# Side-chain edits in a minibinder for an ArsR family regulator

The target is a DNA-binding transcriptional regulator of the ArsR family from Helcobacillus, possibly a single domain of the full protein. Its binding site is largely helical, bringing together stretches near both ends of the chain in a nonpolar surface interspersed with histidines and charged residues.

Target sequence: MSEMDHLIRTAELFKVLGNAARVGVLLTLRDGEMPVGRIAEASNLAQPVVSQHLKALRSVGLVTCCRHGKEVRYSIADQHVLHVVEDALAHTAENLAGAQH

Starting binder sequence: SSSEEKRRAIEEAARELSKDLDVLLAAFLRALVEKLARAMEEAERGEEGGEERLRKYRFYVLGFLLGVAKEEPKAKEKAAELARVVLA

In silico complex, binder last:
């Protein structure tokens, strides 16, 4: 894969992450793999909506899935990007705490 | 040092770009720039793995900026400026 192709894929990755609901879906997986139904419950989203977000996250390599018997479970596939997401959110939380509304 | 000057230039250009980004994209930019700056310090000190982390976060920043330039026309000039500073 050329360096330009890799840059284009990285650009697509951050475009996919530019959706707050999709980031929420990604974050439900930080503590372990789970099937789509549990993700839907944890994110308070309809299951078809979660499936669409998971497809987008999988297309850019942020999540993966595997079959466990009759069930498909999703998990984090890129820990480095997850840490970027977590750091971005932690900074936002620090700003709110510092503001002391 | 010239490395410290570069880190400051990166941070300044990133602050200017952030003014044109929505909250979520600005948060990602800030996190990436912080990791890049830390990696630059680690590589300068010769820490194990520092050069690899520097290469990784330069790549993430440049990919992020390519995406911004394509999708956010009003931020294109500022994204290009930050990219020039990162590549210098």
């Amino acid at each position: 894969m050329s360096e330009m192709d890799h840059l284009i894929r990285t650009a697509e990755l951050f475009k996919v992450l530019g959706n707050a609901a999709r980031v929420g879906v990604l974050l439900t997986l930080r503590d372990g793999e789970m099937p789509v139904g549990r993700i839907a419950e944890a994110s308070n989203l309809a299951q078809p909506v979660v499936s669409q977000h998971l497809k987008a996250l999988r297309s850019v390599g942020l999540v993966t899935c595997c079959r466990h018997g009759k069930e498909v479970r999703y998990s984090i596939a890129d820990q480095h990007v997850l840490h970027v997401v977590e750091d971005a959110l932690a900074h936002t939380a620090e700003n709110l705490a510092g503001a002391q509304h | 040092s010239s490395s410290e000057e570069k880190r400051r230039a990166i941070e300044e250009a990133a602050r200017e770009l952030s003014k044109d980004l929505d909250v979520l994209l600005a948060a990602f930019l800030r996190a990436l720039v912080e990791k890049l700056a830390r990696a630059m310090e680690e590589a300068e000190r010769g820490e194990e793995g520092g050069e690899e982390r520097l290469r990784k976060y330069r790549f993430y920043v440049l990919g992020f900026l390519l995406g911004v330039a394509k999708e956010e026309p009003k931020a294109k000039e500022k994204a290009a400026e930050l990219a020039r500073v990162v590549l210098a």

All structures and changes in binding described here are computed rather than measured. The binder, 88 residues long, meets the target through its second and third helices. Each step applies an edit to the incumbent, the best design up to that point.

## Arg30 to Ala

The model output for Arg30 to Ala is essentially unaltered binding. In the binder's second helix, arginine only grazes the target's Ala88, His91 and Thr92, while alanine rests against His91. The long side chain appears to contribute little here, and the starting design is retained.

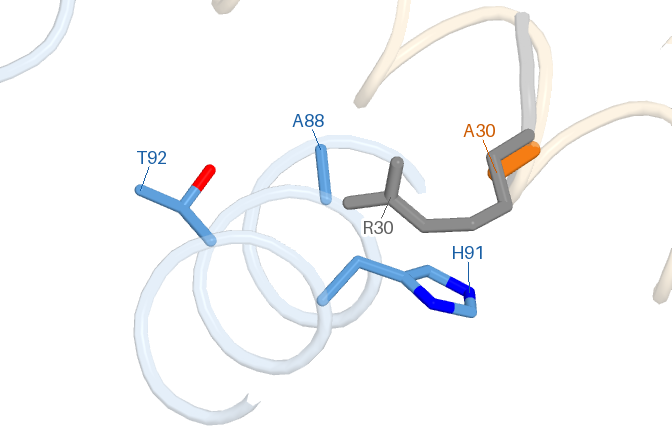
Arg30 to Ala, with the old side chain in gray, the new one in orange and the target's Ala88, His91 and Thr92 in blue. Dashes in these pictures mark polar contacts in a single prediction; the text follows the consensus of the predictions, so the two can differ.

## Ser2 to Pro

Ser2 to Pro has no appreciable effect on predicted binding. Neither residue, at the start of the binder's first helix, makes lasting contact with the target. The incumbent stands.

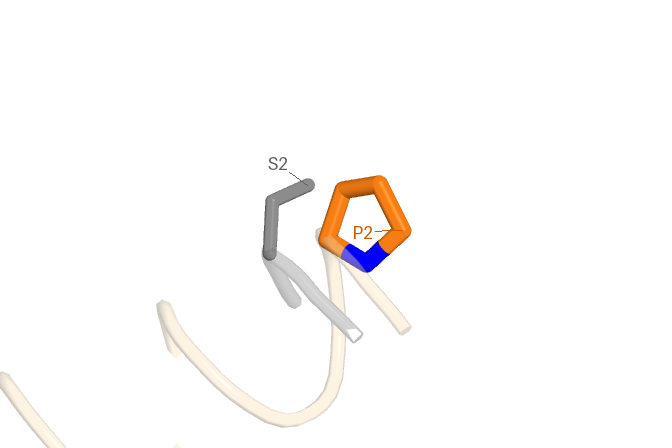
Ser2 to Pro, with no target residue near enough to be drawn.

## Lys35 to Gln

If Lys35 in the second helix becomes Gln, binding is expected to go down. Lysine lies against the target's Val84 and Asp87 and forms a salt bridge with the aspartate. Glutamine offers only a hydrogen bond to Asp87, which probably cannot replace both charge pairing and nonpolar contact. Lysine stays.

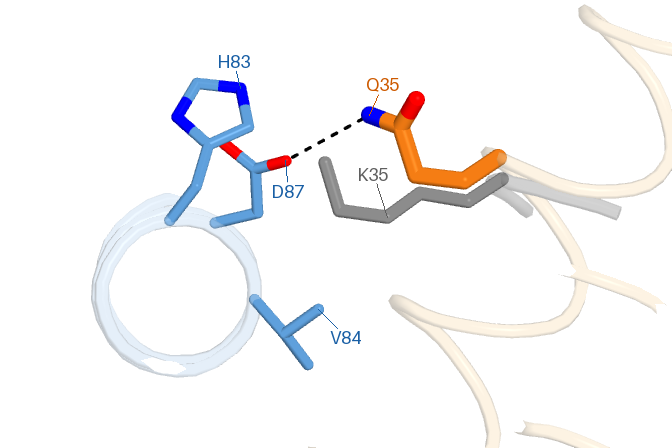
Lys35 to Gln beside the target's His83, Val84 and Asp87.

## Lys56 to Ser

Here Lys56 to Ser is examined in the third helix, and predicted binding is unaffected. Lysine brushes the target's His80, whereas serine has no persistent partner. Elsewhere, the binder's Glu34 gains a hydrogen bond to the target's His91 and its Tyr60 meets Val81, without net benefit. The edit is not kept.

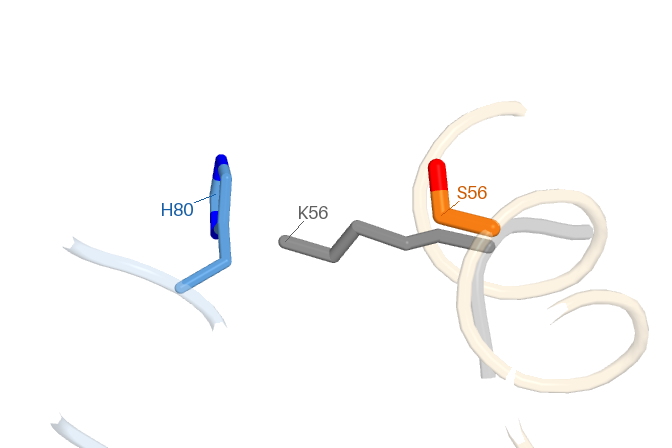
Lys56 to Ser near the target's His80.

## Gly67 to Phe

Next to the incumbent, the Gly67 to Phe variant is predicted to bind far better. Glycine, in the third helix, scarcely reaches the target's Ala11, but phenylalanine lies across Ala11, Phe14 and Lys15. The ring plausibly fills a vacant space and buries nonpolar surface, which can include the hydrocarbon stem of a lysine. The binder also gains a salt bridge from Arg30 to the target's Glu94 and a hydrogen bond from Glu34 to His91. This variant becomes the incumbent.

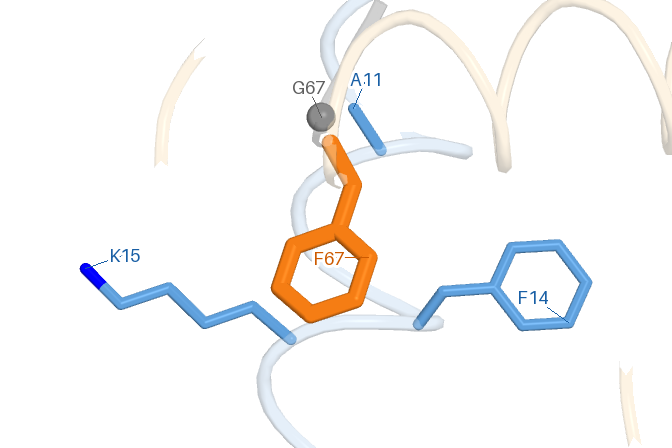
Gly67 to Phe with the target's Ala11, Phe14 and Lys15.

## Leu32 to Phe

For Leu32 to Phe, the model returns severely impaired binding. Leucine, in the second helix, sits against the target's Phe14 and Val84, but with phenylalanine the binder cannot be placed reliably. Both residues are hydrophobic, so the likely difficulty is fitting a larger, rigid ring into an occupied space. Leucine is retained.

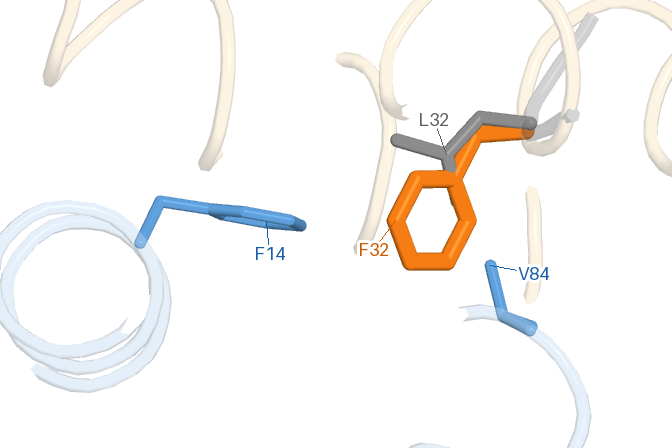
Leu32 to Phe alongside the target's Phe14 and Val84.

## Arg30 to His

Arg30 to His leaves modelled binding about the same. In the incumbent, arginine leans on the target's His91, hydrogen bonds to it and pairs with Glu94. Histidine preserves the His91 interactions but not the salt bridge, suggesting that this charge pair is worth little. The incumbent is unchanged.

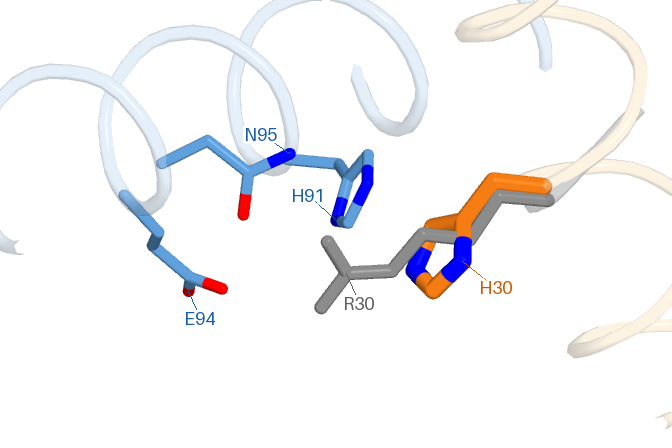
Arg30 to His near the target's His91, Glu94 and Asn95.

## Phe59 to Lys

If Phe59 in the third helix is replaced by Lys, predicted binding falls. The ring nestles against the target's His6 and Leu7, while lysine merely skims Glu3, His6, Leu7 and Thr10. The binder's Arg30 also loses its bridge to Glu94. A narrow, charged side chain presumably covers this patch less well than an aromatic face, and phenylalanine stays.

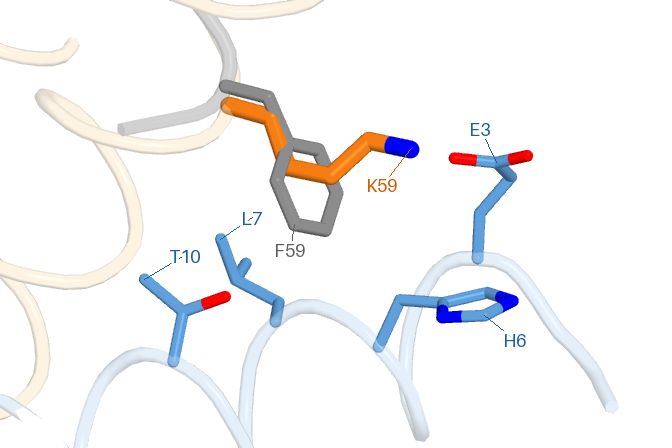
Phe59 to Lys with the target's Glu3, His6, Leu7 and Thr10.

## Arg30 to Gln

This step examines Arg30 to Gln, which makes no real difference to computed binding. Like histidine, glutamine keeps the contact and hydrogen bond with the target's His91 while giving up the Glu94 salt bridge. Positive charge again seems dispensable here, and the edit is not adopted.

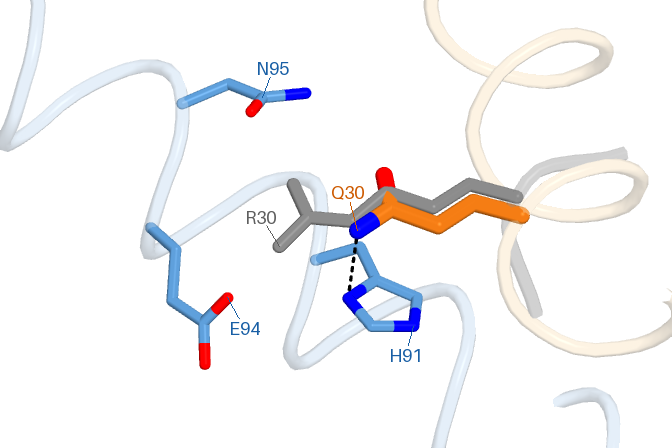
Arg30 to Gln beside the target's His91, Glu94 and Asn95.

## Ala31 to Thr

Compared with the incumbent, the Ala31 to Thr variant is predicted to bind better. Alanine, in the second helix, touches the target's Asp87 and Ala88. Threonine stays against Ala88 and adds a hydrogen bond to its backbone, so a small hydroxyl-bearing side chain may anchor the helix more firmly. The gain comes even though the binder's Arg30 loses its polar links to His91 and Glu94, and its Leu32 loses contact with Val84. Thr31 is carried forward with Phe67.

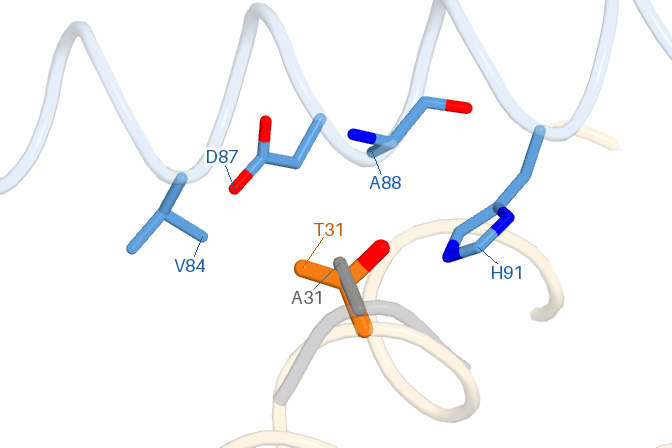
Ala31 to Thr with the target's Val84, Asp87, Ala88 and His91.

## Gly63 to Arg

The model output for Gly63 to Arg is greatly impaired binding. Glycine, in the third helix, makes glancing contact with the target's Leu7, Thr10 and Ala11, and the arginine variant yields no dependable complex. The helices probably pass too closely here to admit a long, charged side chain, so light contact need not imply spare room. Glycine is retained.

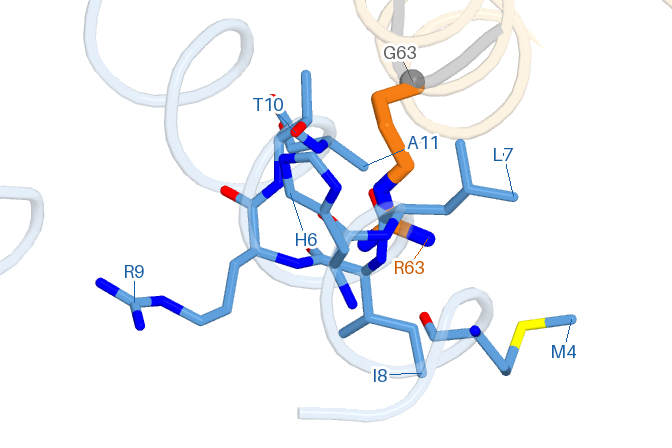
Gly63 to Arg, superimposed on the incumbent's pose, with target residues including Leu7, Thr10 and Ala11.

## Leu24 to Tyr

Leu24 to Tyr is predicted to weaken binding sharply. From the second helix, leucine fits against the target's Gly18, Asn19 and Ala20, around a short loop, whereas tyrosine finds no stable contact. The binder's Glu71 loses its salt bridge to the target's Lys15, although Phe28 picks up Phe14 and Val84, and Arg30 regains Glu94. These scattered changes suggest that the bulky ring shifts the binder's seating. The edit is discarded.

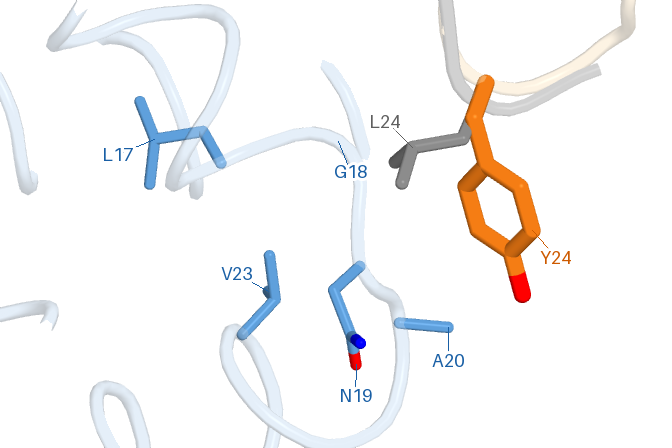
Leu24 to Tyr near the target's Leu17, Gly18, Asn19, Ala20 and Val23.

## Arg30 to Asn

If Arg30 becomes Asn, binding is expected to stay flat. Arginine now simply rests on the target's His91, and the shorter asparagine hardly reaches it. As with alanine, histidine and glutamine, the result points to a tolerant position at the interface's edge. The incumbent stands.

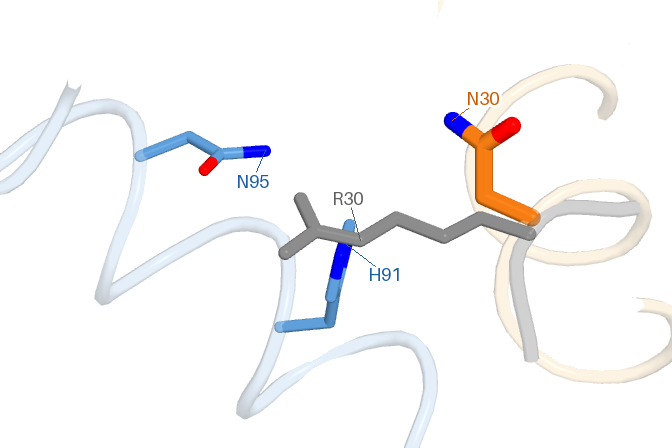
Arg30 to Asn beside the target's His91 and Asn95.

## Lys56 to Arg

Here the edit is Lys56 to Arg, and predicted binding is enhanced by it. Where lysine only brushes the target's His80, arginine lies against it and forms a hydrogen bond. The binder's Thr31 and Leu32 also gain contact with Val84, and its Tyr60 with Val81. Since serine was neutral and lysine is equally charged, the benefit probably reflects the reach and flat, hydrogen-bonding tip of arginine. Arg56 joins Thr31 and Phe67 in the incumbent.

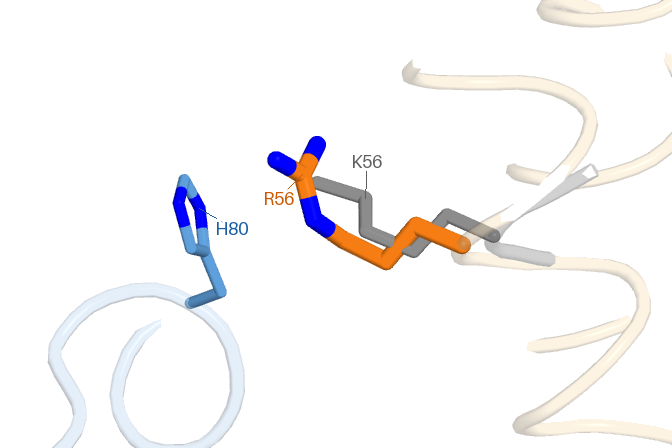
Lys56 to Arg with the target's His80.

## Glu34 to Lys

Next to the incumbent, the Glu34 to Lys variant is modelled to bind equally well. Glutamate, in the second helix, hydrogen bonds to the target's His91, while lysine engages nothing consistently. That bond seems to add little, perhaps because water competes for it. The edit is not carried forward.

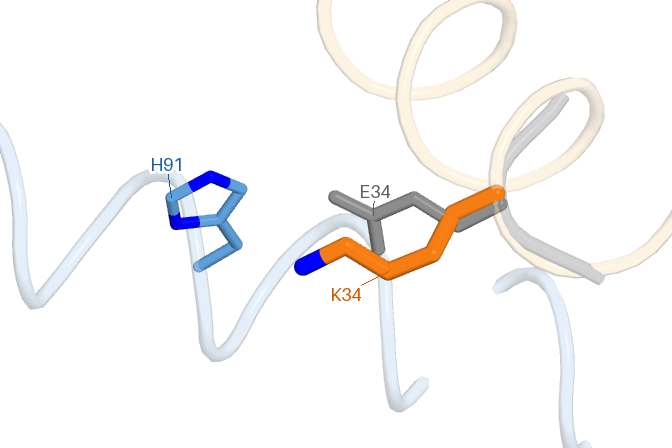
Glu34 to Lys near the target's His91.

## Phe64 to Glu

For Phe64 to Glu, the model indicates much poorer binding. This third-helix ring lies against the target's Phe14, and with glutamate no credible binding arrangement emerges. The edit removes an aromatic contact and puts a charge in nonpolar surroundings, where shedding water is likely to be costly. Phenylalanine stays.

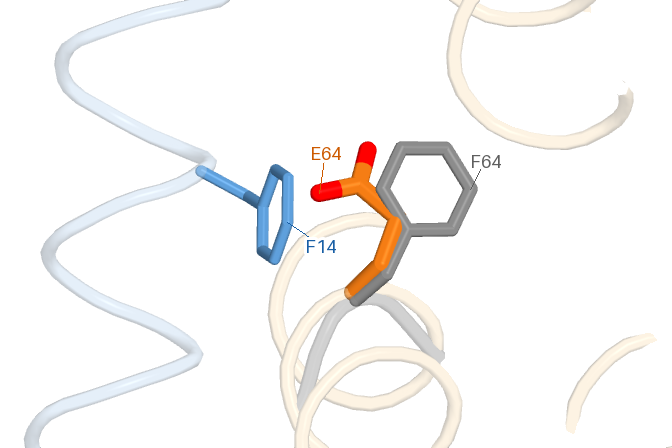
Phe64 to Glu, overlaid on the incumbent's pose, with the target's Phe14.

## Leu66 to Met

Leu66 to Met has no clear effect on predicted binding. From the third helix, both side chains cover the target's Leu7, Ile8 and Ala11. The patch appears to accept either of these similarly sized hydrophobic residues, and the incumbent keeps leucine.

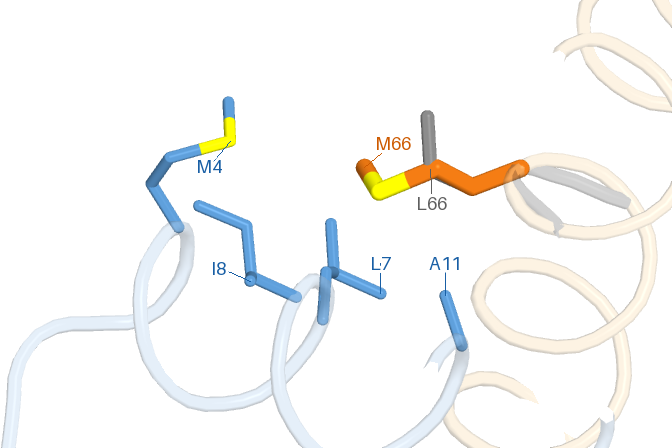
Leu66 to Met with the target's Met4, Leu7, Ile8 and Ala11.

## Phe67 to Lys

If Phe67 is changed to Lys, predicted binding drops steeply. In place of the ring's contacts with the target's Ala11, Phe14 and Lys15, the model gives no trustworthy placement of the binder. Together with the glycine result, this suggests that the site needs nonpolar bulk, and a positive charge beside Lys15 may add repulsion. Phe67 is retained.

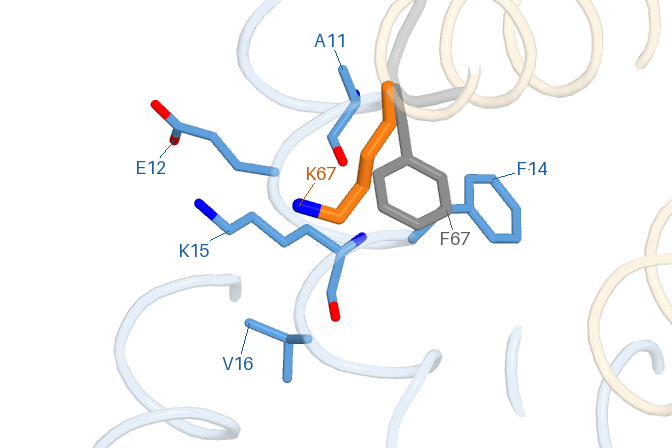
Phe67 to Lys, superimposed on the incumbent's pose, with target residues including Ala11, Phe14 and Lys15.

## Leu24 to Phe

This step considers Leu24 to Phe, which diminishes computed binding. Leucine sits against the target's Gly18 and Asn19, but phenylalanine only grazes Leu17, Gly18 and Val23. The binder's Phe28 gains contact with the target's Phe14 and Val84, and its Leu62 with Leu7, while its Glu71 no longer rests on Lys15. The predicted loss is milder than with tyrosine, suggesting that the ring itself fits poorly and a hydroxyl aggravates the mismatch. Leucine stays.

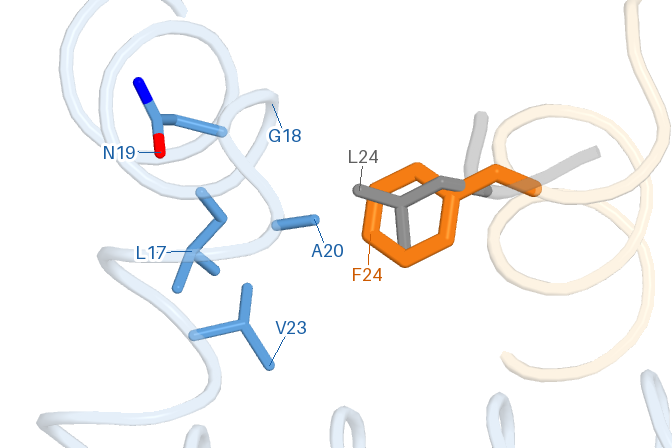
Leu24 to Phe beside the target's Leu17, Gly18, Asn19, Ala20 and Val23.

## The resulting design

The best design carries Gly67 to Phe, Ala31 to Thr and Lys56 to Arg. It is predicted to bind far better than the starting design, and its interface is modelled with confidence.

Final binder sequence: SSSEEKRRAIEEAARELSKDLDVLLAAFLRTLVEKLARAMEEAERGEEGGEERLRRYRFYVLGFLLFVAKEEPKAKEKAAELARVVLA

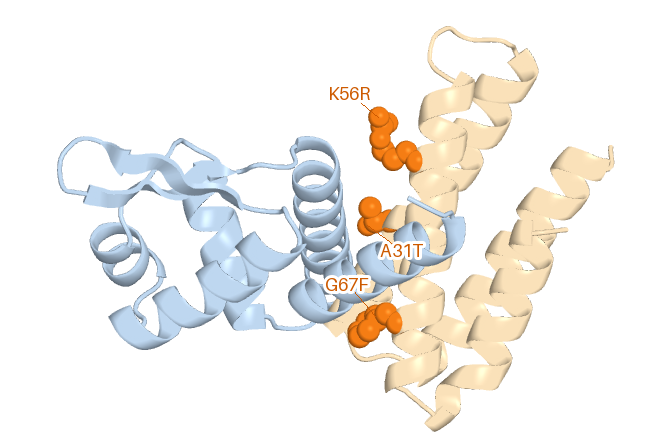
The whole final complex, with the target in pale blue, the binder in pale orange and the side chains that differ from the start as orange spheres.

## What the target asks of a binder

The predictions favor a closely fitted hydrophobic center around the target's Phe14, supplied by the binder's Leu32, Phe64 and Phe67. Along the same target helix, they favor an aromatic ring at binder position 59, over His6 and Leu7, and leucine or methionine at 66. Leucine is preferred at 24, against the target's Gly18 and Asn19. The binder's Phe28, Tyr60 and Glu71 also contact the target, but their importance is untested.

The favored polar residues combine a bond with close contact: the binder's Thr31 with the target's Ala88, Lys35 with Asp87, and Arg56 with His80. By contrast, bonds from binder positions 30 and 34 to His91 or Glu94 appear optional.

The predictions argue against replacing the rings at 59, 64 or 67 with charged residues, or removing the charge at 35. They also disfavor added bulk where the fit seems already close, namely aromatic rings at 24 and 32, and arginine in place of Gly63.